# An antibody against a death-on-curing toxin

How does an antibody grip a surface that is oily in one place and polar right beside it? This site combines hydrophobic helix faces, bordered by charged side chains, with exposed strands and the end of the chain. Burying the first kind of surface calls for a close fit, while burying the second calls for hydrogen-bond partners to replace water.

Our target is a death-on-curing family toxin from a type II toxin-antitoxin system of an unclassified Mesorhizobium, possibly just one domain of it.

Target sequence: MSEPIWLNSQDIIEINKLVVAEKGENHALVLRDNLDGAVARARQVHAYESQDMLDLAVALMVAVARAHVFEQGNKRTGFIAADVFLKANGYHLTEDWDYLASLLIEVVEHRAQEHDLIDALEVFIEPFT

Starting antibody Fv: VH: QVQLVQSGAEVKKPGSSVKVSCKASGYAFSFHYIHWVRQAPGQGLEWMGWILIFLGLTQYNEKFKGRVTITADKSTSTAYMELSSLRSEDTAVYYCARDGYGLAYWGQGTTVTVSS VL: DIQMTQSPSSLSASVGDRVTITCKASQNIGYYLAWYQQKPGKAPKSLISSNNKLVSGVPSRFSGSGSGTDFTLTISSLQPEDFATYFCQQALSYPLTFGQGTKVEIK

Every structure, and every verdict on binding, comes from computation rather than measurement. Numbering runs sequentially along each chain. Antibody residues are marked heavy or light, and unmarked ones are the target's. Each mutant is compared with the parent, the best design so far.

## 1. Light 32, 91 and 92

We begin with light p.Tyr32Gln/p.Ala91Ser/p.Leu92Lys. Light Tyr32 rests on Pro127 and light Ala91 on Thr129, while light Leu92 has no steady partner.

The modelled interface improves, and this becomes the parent. Light Gln32 still lies against Pro127 and now hydrogen-bonds to its backbone. Light Ser91 meets Phe128, and the backbone of light Lys92 bonds to Thr129. Satisfying the tail's polar groups probably helps, though no single substitution can take the credit.

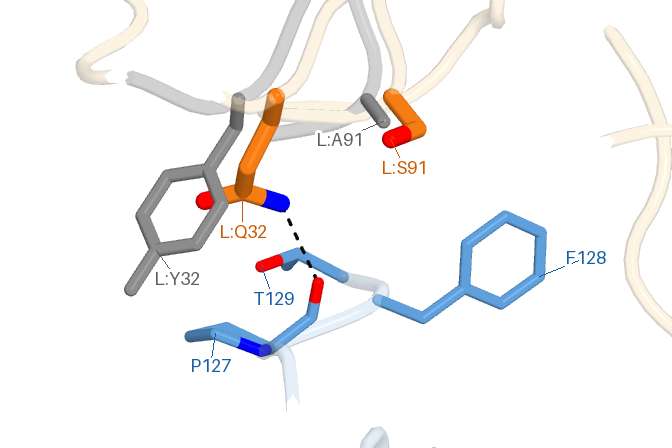
Light p.Tyr32Gln/p.Ala91Ser beside Pro127, Phe128 and Thr129, with old side chains gray, new ones orange and target residues blue. Each close-up shows one of several predicted models, with close polar atoms joined by dashes; the text goes by what most predictions agree on, which may be fewer bonds.

## 2. Heavy 30, 54 and 100

Next comes heavy p.Ser30His/p.Phe54Leu/p.Gly100Asp. Heavy Ser30 grazes Leu18, heavy Phe54 covers Asp11, Glu14, Ile15 and Leu18, and heavy Gly100 brushes His92.

The mutant ranks about level, so the parent stays. Heavy His30 settles on Leu18, heavy Leu54 touches Ile15 and Val84, and heavy Asp100 finds no stable partner. Neighbouring heavy Asp99 loses its salt bridge to Lys87. Gains and losses may simply cancel.

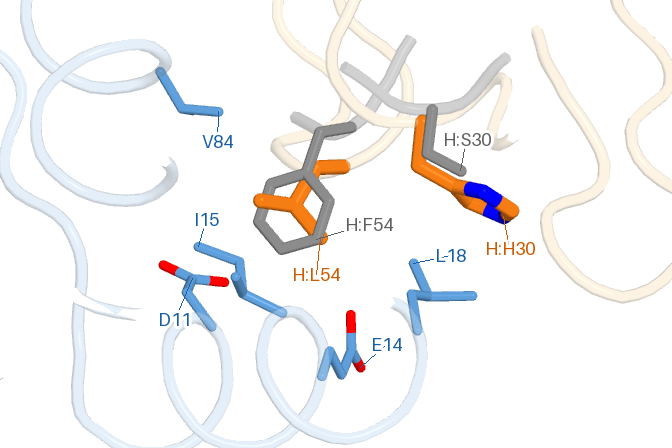
Heavy p.Ser30His/p.Phe54Leu with Asp11, Glu14, Ile15, Leu18 and Val84.

## 3. Heavy 31, 52 and 54

Consider heavy p.Phe31Tyr/p.Leu52Ile/p.Phe54Ile. Heavy Phe31 nestles among Ile15, Leu18, Val19 and Ile80. Heavy Leu52 lies against Lys87 and Ala88, and heavy Phe54 spans Asp11 to Leu18.

By the model, this mutant is far less likely to bind, and we set it aside. It cannot be placed reliably, so we have no contacts to read. Perhaps the hydroxyl is unwelcome among hydrocarbons, or the isoleucines, branched near the backbone, fit badly.

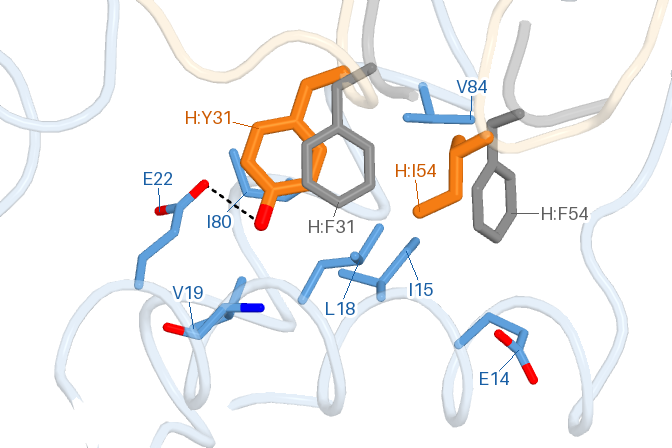
Heavy p.Phe31Tyr/p.Phe54Ile with Glu14, Ile15, Leu18, Val19, Glu22, Ile80 and Val84.

## 4. Heavy 33, 54 and 101

Now take heavy p.Tyr33Lys/p.Phe54Leu/p.Tyr101Ser. Heavy Tyr33 bonds to the Lys87 backbone and touches Lys87 and Phe128. Heavy Phe54 still covers its helix, and heavy Tyr101 lies along Thr94 and Glu95, bonding to their backbone.

This one ranks higher and takes over as parent. Heavy Lys33 preserves the bond to Lys87, heavy Leu54 contacts Glu14, Ile15 and Val84, and heavy Ser101 has no lasting contact. Slimmer side chains may let the loops seat better, but the contacts alone don't explain the gain.

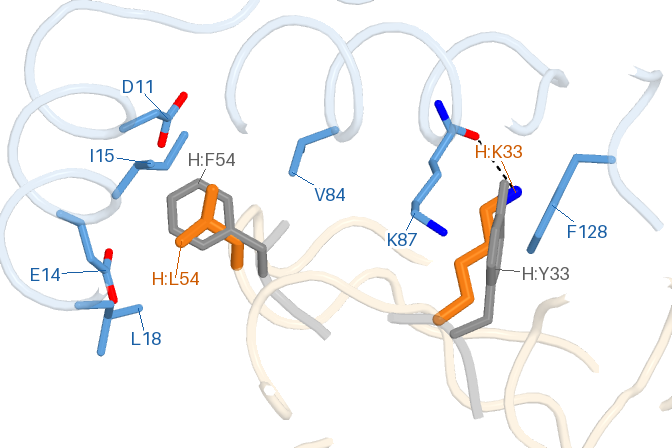
Heavy p.Tyr33Lys/p.Phe54Leu with Asp11, Glu14, Ile15, Leu18, Val84, Lys87 and Phe128.

## 5. Heavy 52, 57 and 103, light 96

Here heavy p.Leu52Val/p.Leu57Phe/p.Leu103Pro joins light p.Leu96Met. Heavy Leu52 touches Lys87 and Ala88, heavy Leu57 bridges Ile5 and Ala88, heavy Leu103 has no regular partner, and light Leu96 meets Thr129.

The modelled interface deteriorates sharply, and we keep the parent. Heavy Val52 no longer reaches Lys87, and heavy Phe57 leaves Ala88. Light Met96 retains Thr129, while heavy Pro103 stays unengaged. Looser packing around the helix end is a plausible cause, though proline could also distort its loop.

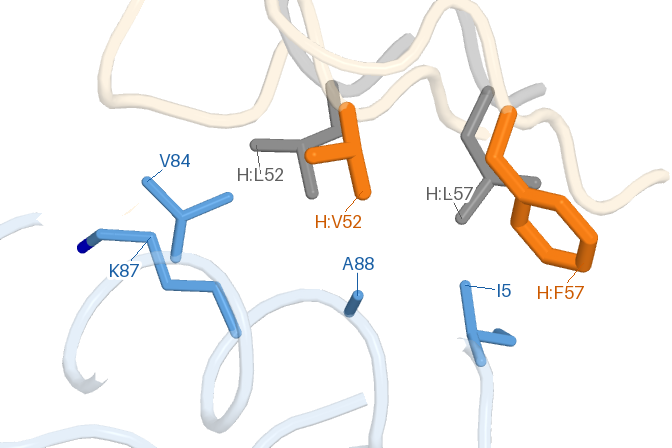
Heavy p.Leu52Val/p.Leu57Phe with Ile5, Val84, Lys87 and Ala88.

## 6. Heavy 54 and 102, light 91 and 96

We turn to heavy p.Leu54Gly/p.Gly102Ile with light p.Ser91Arg/p.Leu96Phe. Heavy Leu54 sits on Glu14, Ile15 and Val84, and heavy Gly102 lacks a steady contact. Light Ser91 touches Phe128, and light Leu96 touches Thr129.

The mutant is far inferior by the score and is dropped. No trustworthy binding geometry emerges. Glycine presumably leaves a hole between the helices, while the larger residues may crowd the tail.

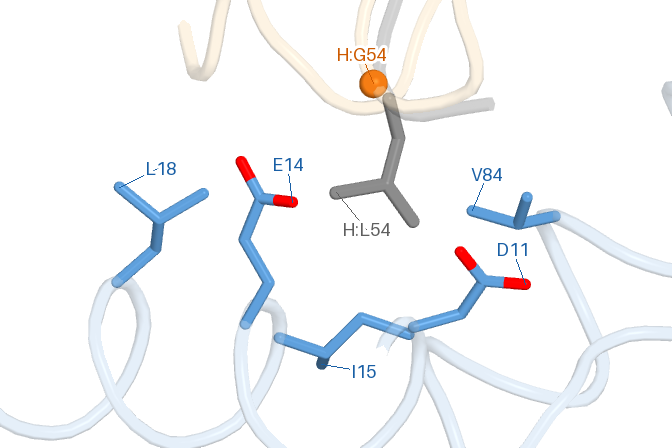
Heavy p.Leu54Gly, laid onto the parent's pose, with Asp11, Glu14, Ile15, Leu18 and Val84.

## 7. Heavy 52, 54 and 57

In heavy p.Leu52Tyr/p.Leu54Val/p.Leu57Phe, the substitutions share a loop. The outgoing leucines together cover Ile5, Glu14, Ile15, Val84, Lys87 and Ala88.

It ranks far lower, leaving the parent in place. Heavy Tyr52 keeps the old contacts and adds a bond to the Val84 backbone. But heavy Val54 holds only Val84, and heavy Phe57 only Ile5. An extra hydrogen bond apparently cannot make up for the lost packing.

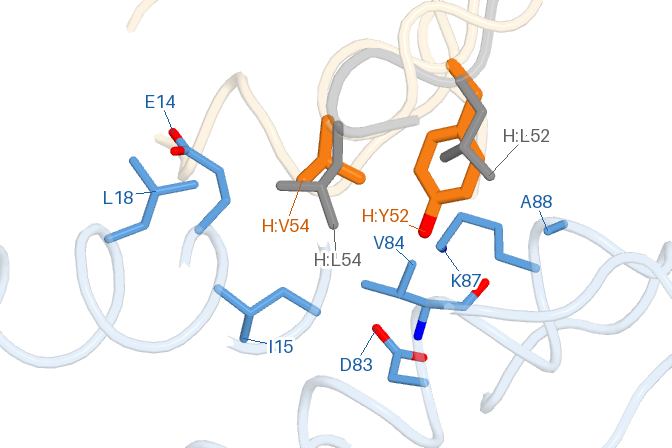
Heavy p.Leu52Tyr/p.Leu54Val with Glu14, Ile15, Leu18, Asp83, Val84, Lys87 and Ala88.

## 8. Heavy 28, 99 and 100, light 94

Now we pair heavy p.Ala28Ile/p.Asp99Gln/p.Gly100Asp with light p.Tyr94Leu. Heavy Asp99 forms a salt bridge with Lys87, and heavy Gly100 skims His92. Neither heavy Ala28 nor light Tyr94 has a steady partner.

By the model, binding becomes more likely, and we have a new parent. Heavy Ile28 reaches Leu18 and Glu22, heavy Gln99 trades the salt bridge for contact with Phe128, and light Leu94 meets Thr129. Heavy Asp100 and heavy Ser101 both bond to His92 through backbone and side chain. Recall that this aspartate found no partner in mutant 2. Losing the adjacent acid, or the earlier loss of heavy Tyr101, may have freed it to engage.

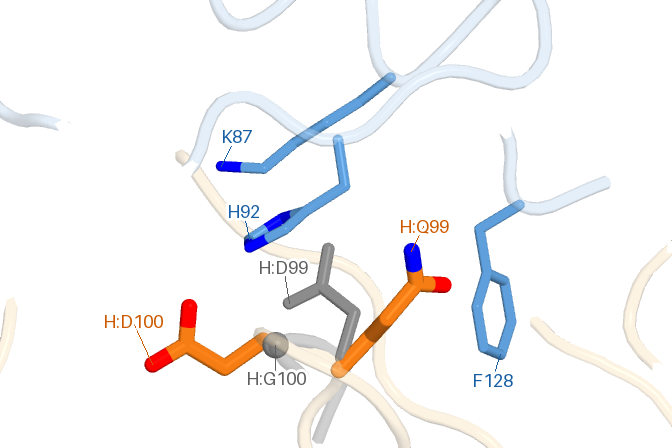
Heavy p.Asp99Gln/p.Gly100Asp with Lys87, His92 and Phe128.

## 9. Heavy 55, 57 and 100

Next is heavy p.Leu55Phe/p.Leu57Gln/p.Asp100Asn. Heavy Leu55 contacts Leu7, Asp11 and Val84, heavy Leu57 spans Ile5 and Ala88, and heavy Asp100 holds His92.

The modelled interface deteriorates, so the parent remains. Heavy Phe55 extends to Ala88, and heavy Gln57 bonds to the Ala88 backbone but abandons Ile5. Heavy Asn100 keeps His92, yet heavy Ser101 lets go, and light Lys53 loses its salt bridge to Glu126. Both the uncovered Ile5 and the thinner polar network could contribute.

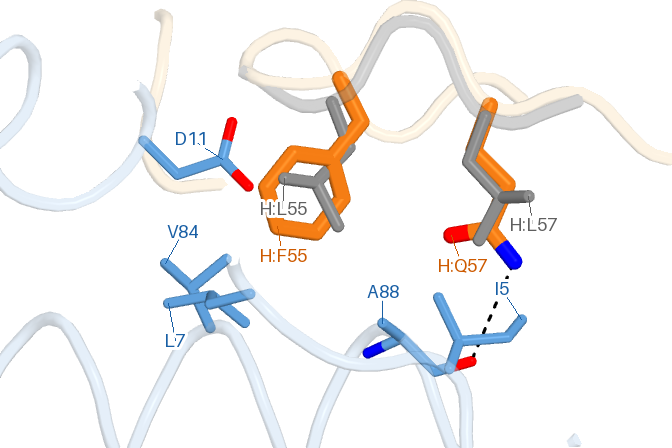
Heavy p.Leu55Phe/p.Leu57Gln with Ile5, Leu7, Asp11, Val84 and Ala88.

## 10. Light 31, 91 and 92

Consider light p.Tyr31Leu/p.Ser91Asp/p.Lys92Arg. Light Tyr31 leans on Pro127 and light Ser91 on Phe128, while the backbones of light Ser91 and light Lys92 bond to Thr129.

By the score there is little to choose, and we retain the parent. Light Leu31 loses Pro127, but light Asp91 and light Arg92 reproduce the old contacts. Bonds made by the backbone can survive a side-chain swap, which probably explains the tolerance.

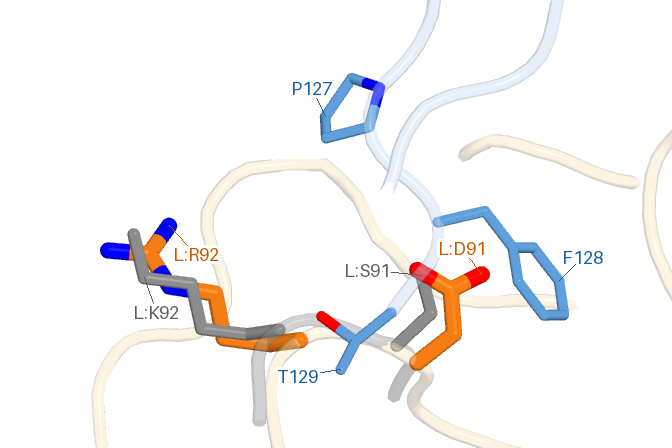
Light p.Ser91Asp/p.Lys92Arg with Pro127, Phe128 and Thr129.

## 11. Heavy 55 and 57, light 91

Here we combine heavy p.Leu55Phe/p.Leu57Ile with light p.Ser91Lys. The heavy leucines cover Ile5, Leu7, Asp11, Val84 and Ala88, and light Ser91 engages Phe128 and Thr129.

The mutant ranks lower and goes no further. Heavy Phe55 again reaches Ala88, which heavy Ile57 gives up. Light Lys91 gains a salt bridge to Glu126 but forfeits the backbone bonds to Thr129. A long side chain may displace the tail, although the heavy substitutions could equally be responsible.

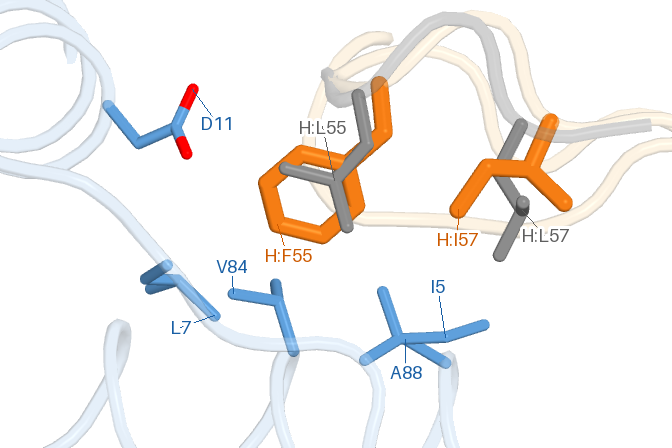
Heavy p.Leu55Phe/p.Leu57Ile with Ile5, Leu7, Asp11, Val84 and Ala88.

## 12. Heavy 32 and 99, light 31

Take heavy p.His32Tyr/p.Gln99Glu with light p.Tyr31Lys. Heavy His32 just brushes Lys87, heavy Gln99 rests on Phe128, and light Tyr31 on Pro127.

The modelled interface holds roughly steady, and the parent stands. Heavy Tyr32 stays peripheral, and heavy Glu99, shaped much like glutamine, keeps Phe128. Light Lys31 loses Pro127, again suggesting that this contact contributes little.

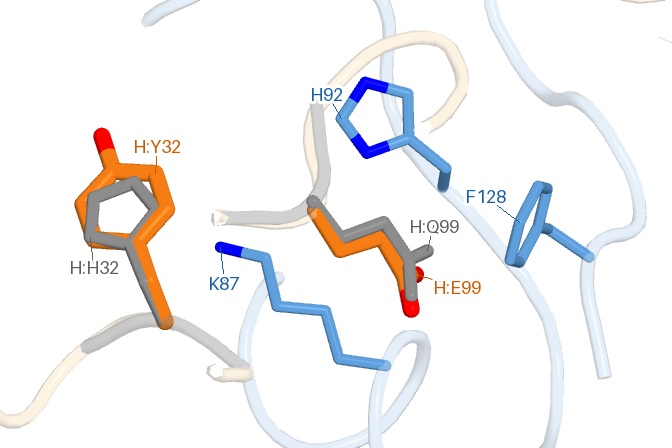
Heavy p.His32Tyr/p.Gln99Glu with Lys87, His92 and Phe128.

## 13. Heavy 53, 99 and 102, light 32

Now heavy p.Ile53Pro/p.Gln99Glu/p.Gly102Thr accompanies light p.Gln32Arg. Heavy Ile53 has no steady partner, heavy Gln99 touches Phe128, and heavy Gly102 grazes it. Light Gln32 bonds to the Pro127 backbone.

This mutant is less likely to bind, by the model, and is not kept. Light Arg32 touches Pro127 without the bond, and the polar links to His92, Glu126 and Thr129 thin out. Heavy Glu99 keeps Phe128, as before. Heavy Pro53 and heavy Thr102 make no stable contact, but may reshape their loops.

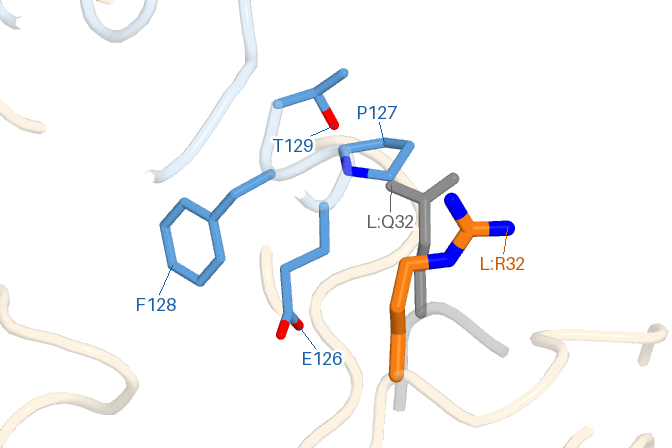
Light p.Gln32Arg with Glu126, Pro127, Phe128 and Thr129.

## 14. Heavy 52, 101 and 102, light 92

We come to heavy p.Leu52Phe/p.Ser101Arg/p.Gly102Arg with light p.Lys92Arg. Heavy Leu52 contacts Lys87 and Ala88, heavy Ser101 bonds to His92, heavy Gly102 skims Phe128, and light Lys92 bonds to Thr129.

It ranks far below the parent, which we keep. Heavy Phe52 adds Val84, heavy Arg101 stretches from His92 to Glu95, heavy Arg102 grazes His92, and light Arg92 keeps its bond. Meanwhile, heavy Lys33 stops packing against Lys87, heavy Leu57 leaves Ala88, and light Gln32 loses its bond to Pro127. The added bulk may push neighbours out of position.

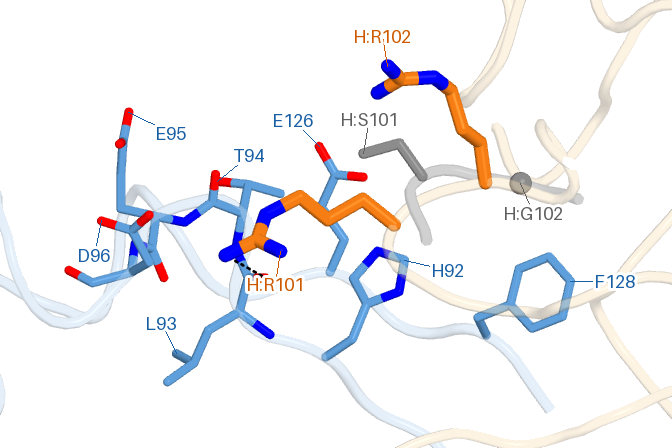
Heavy p.Ser101Arg/p.Gly102Arg with His92, Leu93, Thr94, Glu95, Asp96, Glu126 and Phe128.

## What this target wants

The best design is mutant 8, which also carries the substitutions of mutants 1 and 4. It ranks far higher than the start, with a confidently predicted interface.

Final sequence: VH: QVQLVQSGAEVKKPGSSVKVSCKASGYIFSFHKIHWVRQAPGQGLEWMGWILILLGLTQYNEKFKGRVTITADKSTSTAYMELSSLRSEDTAVYYCARQDSGLAYWGQGTTVTVSS VL: DIQMTQSPSSLSASVGDRVTITCKASQNIGYQLAWYQQKPGKAPKSLISSNNKLVSGVPSRFSGSGSGTDFTLTISSLQPEDFATYFCQQSKSLPLTFGQGTKVEIK

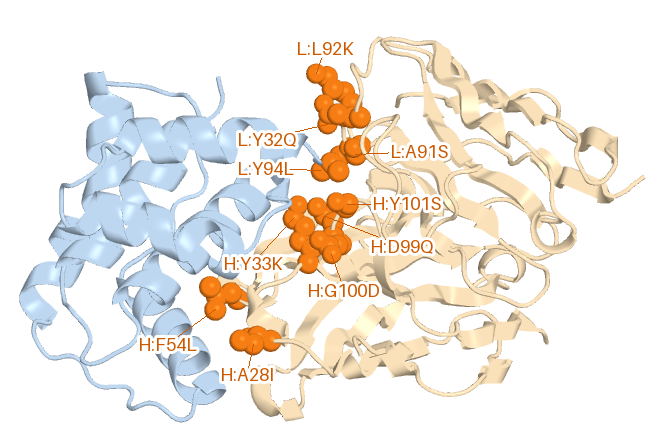
The whole final complex, with the target pale blue, the antibody pale orange and side chains that differ from the start as orange spheres.

On the helices, the predictions favor fitted hydrophobic side chains: isoleucine at heavy 28, phenylalanine at heavy 31, and leucines at heavy 52, 54, 55 and 57. Every mutant altering heavy 52, 55 or 57 ranks lower, though none isolates a single substitution.

Elsewhere they favor well-placed polar groups. Heavy Lys33 bonds to the Lys87 backbone, heavy Asp100 and heavy Ser101 hold His92, and light Ser50 and light Lys53 meet Glu126. Light Gln32 and the backbones of light 91 and 92 secure the tail, with heavy Gln99 and light Leu94 resting against it. Light 31 and 92 appear forgiving.

With the same caution about combined substitutions, the predictions argue against long basic residues at light 91, replacing the glycine at heavy 102, and adding bulk or new bonds at the cost of the leucines' fit.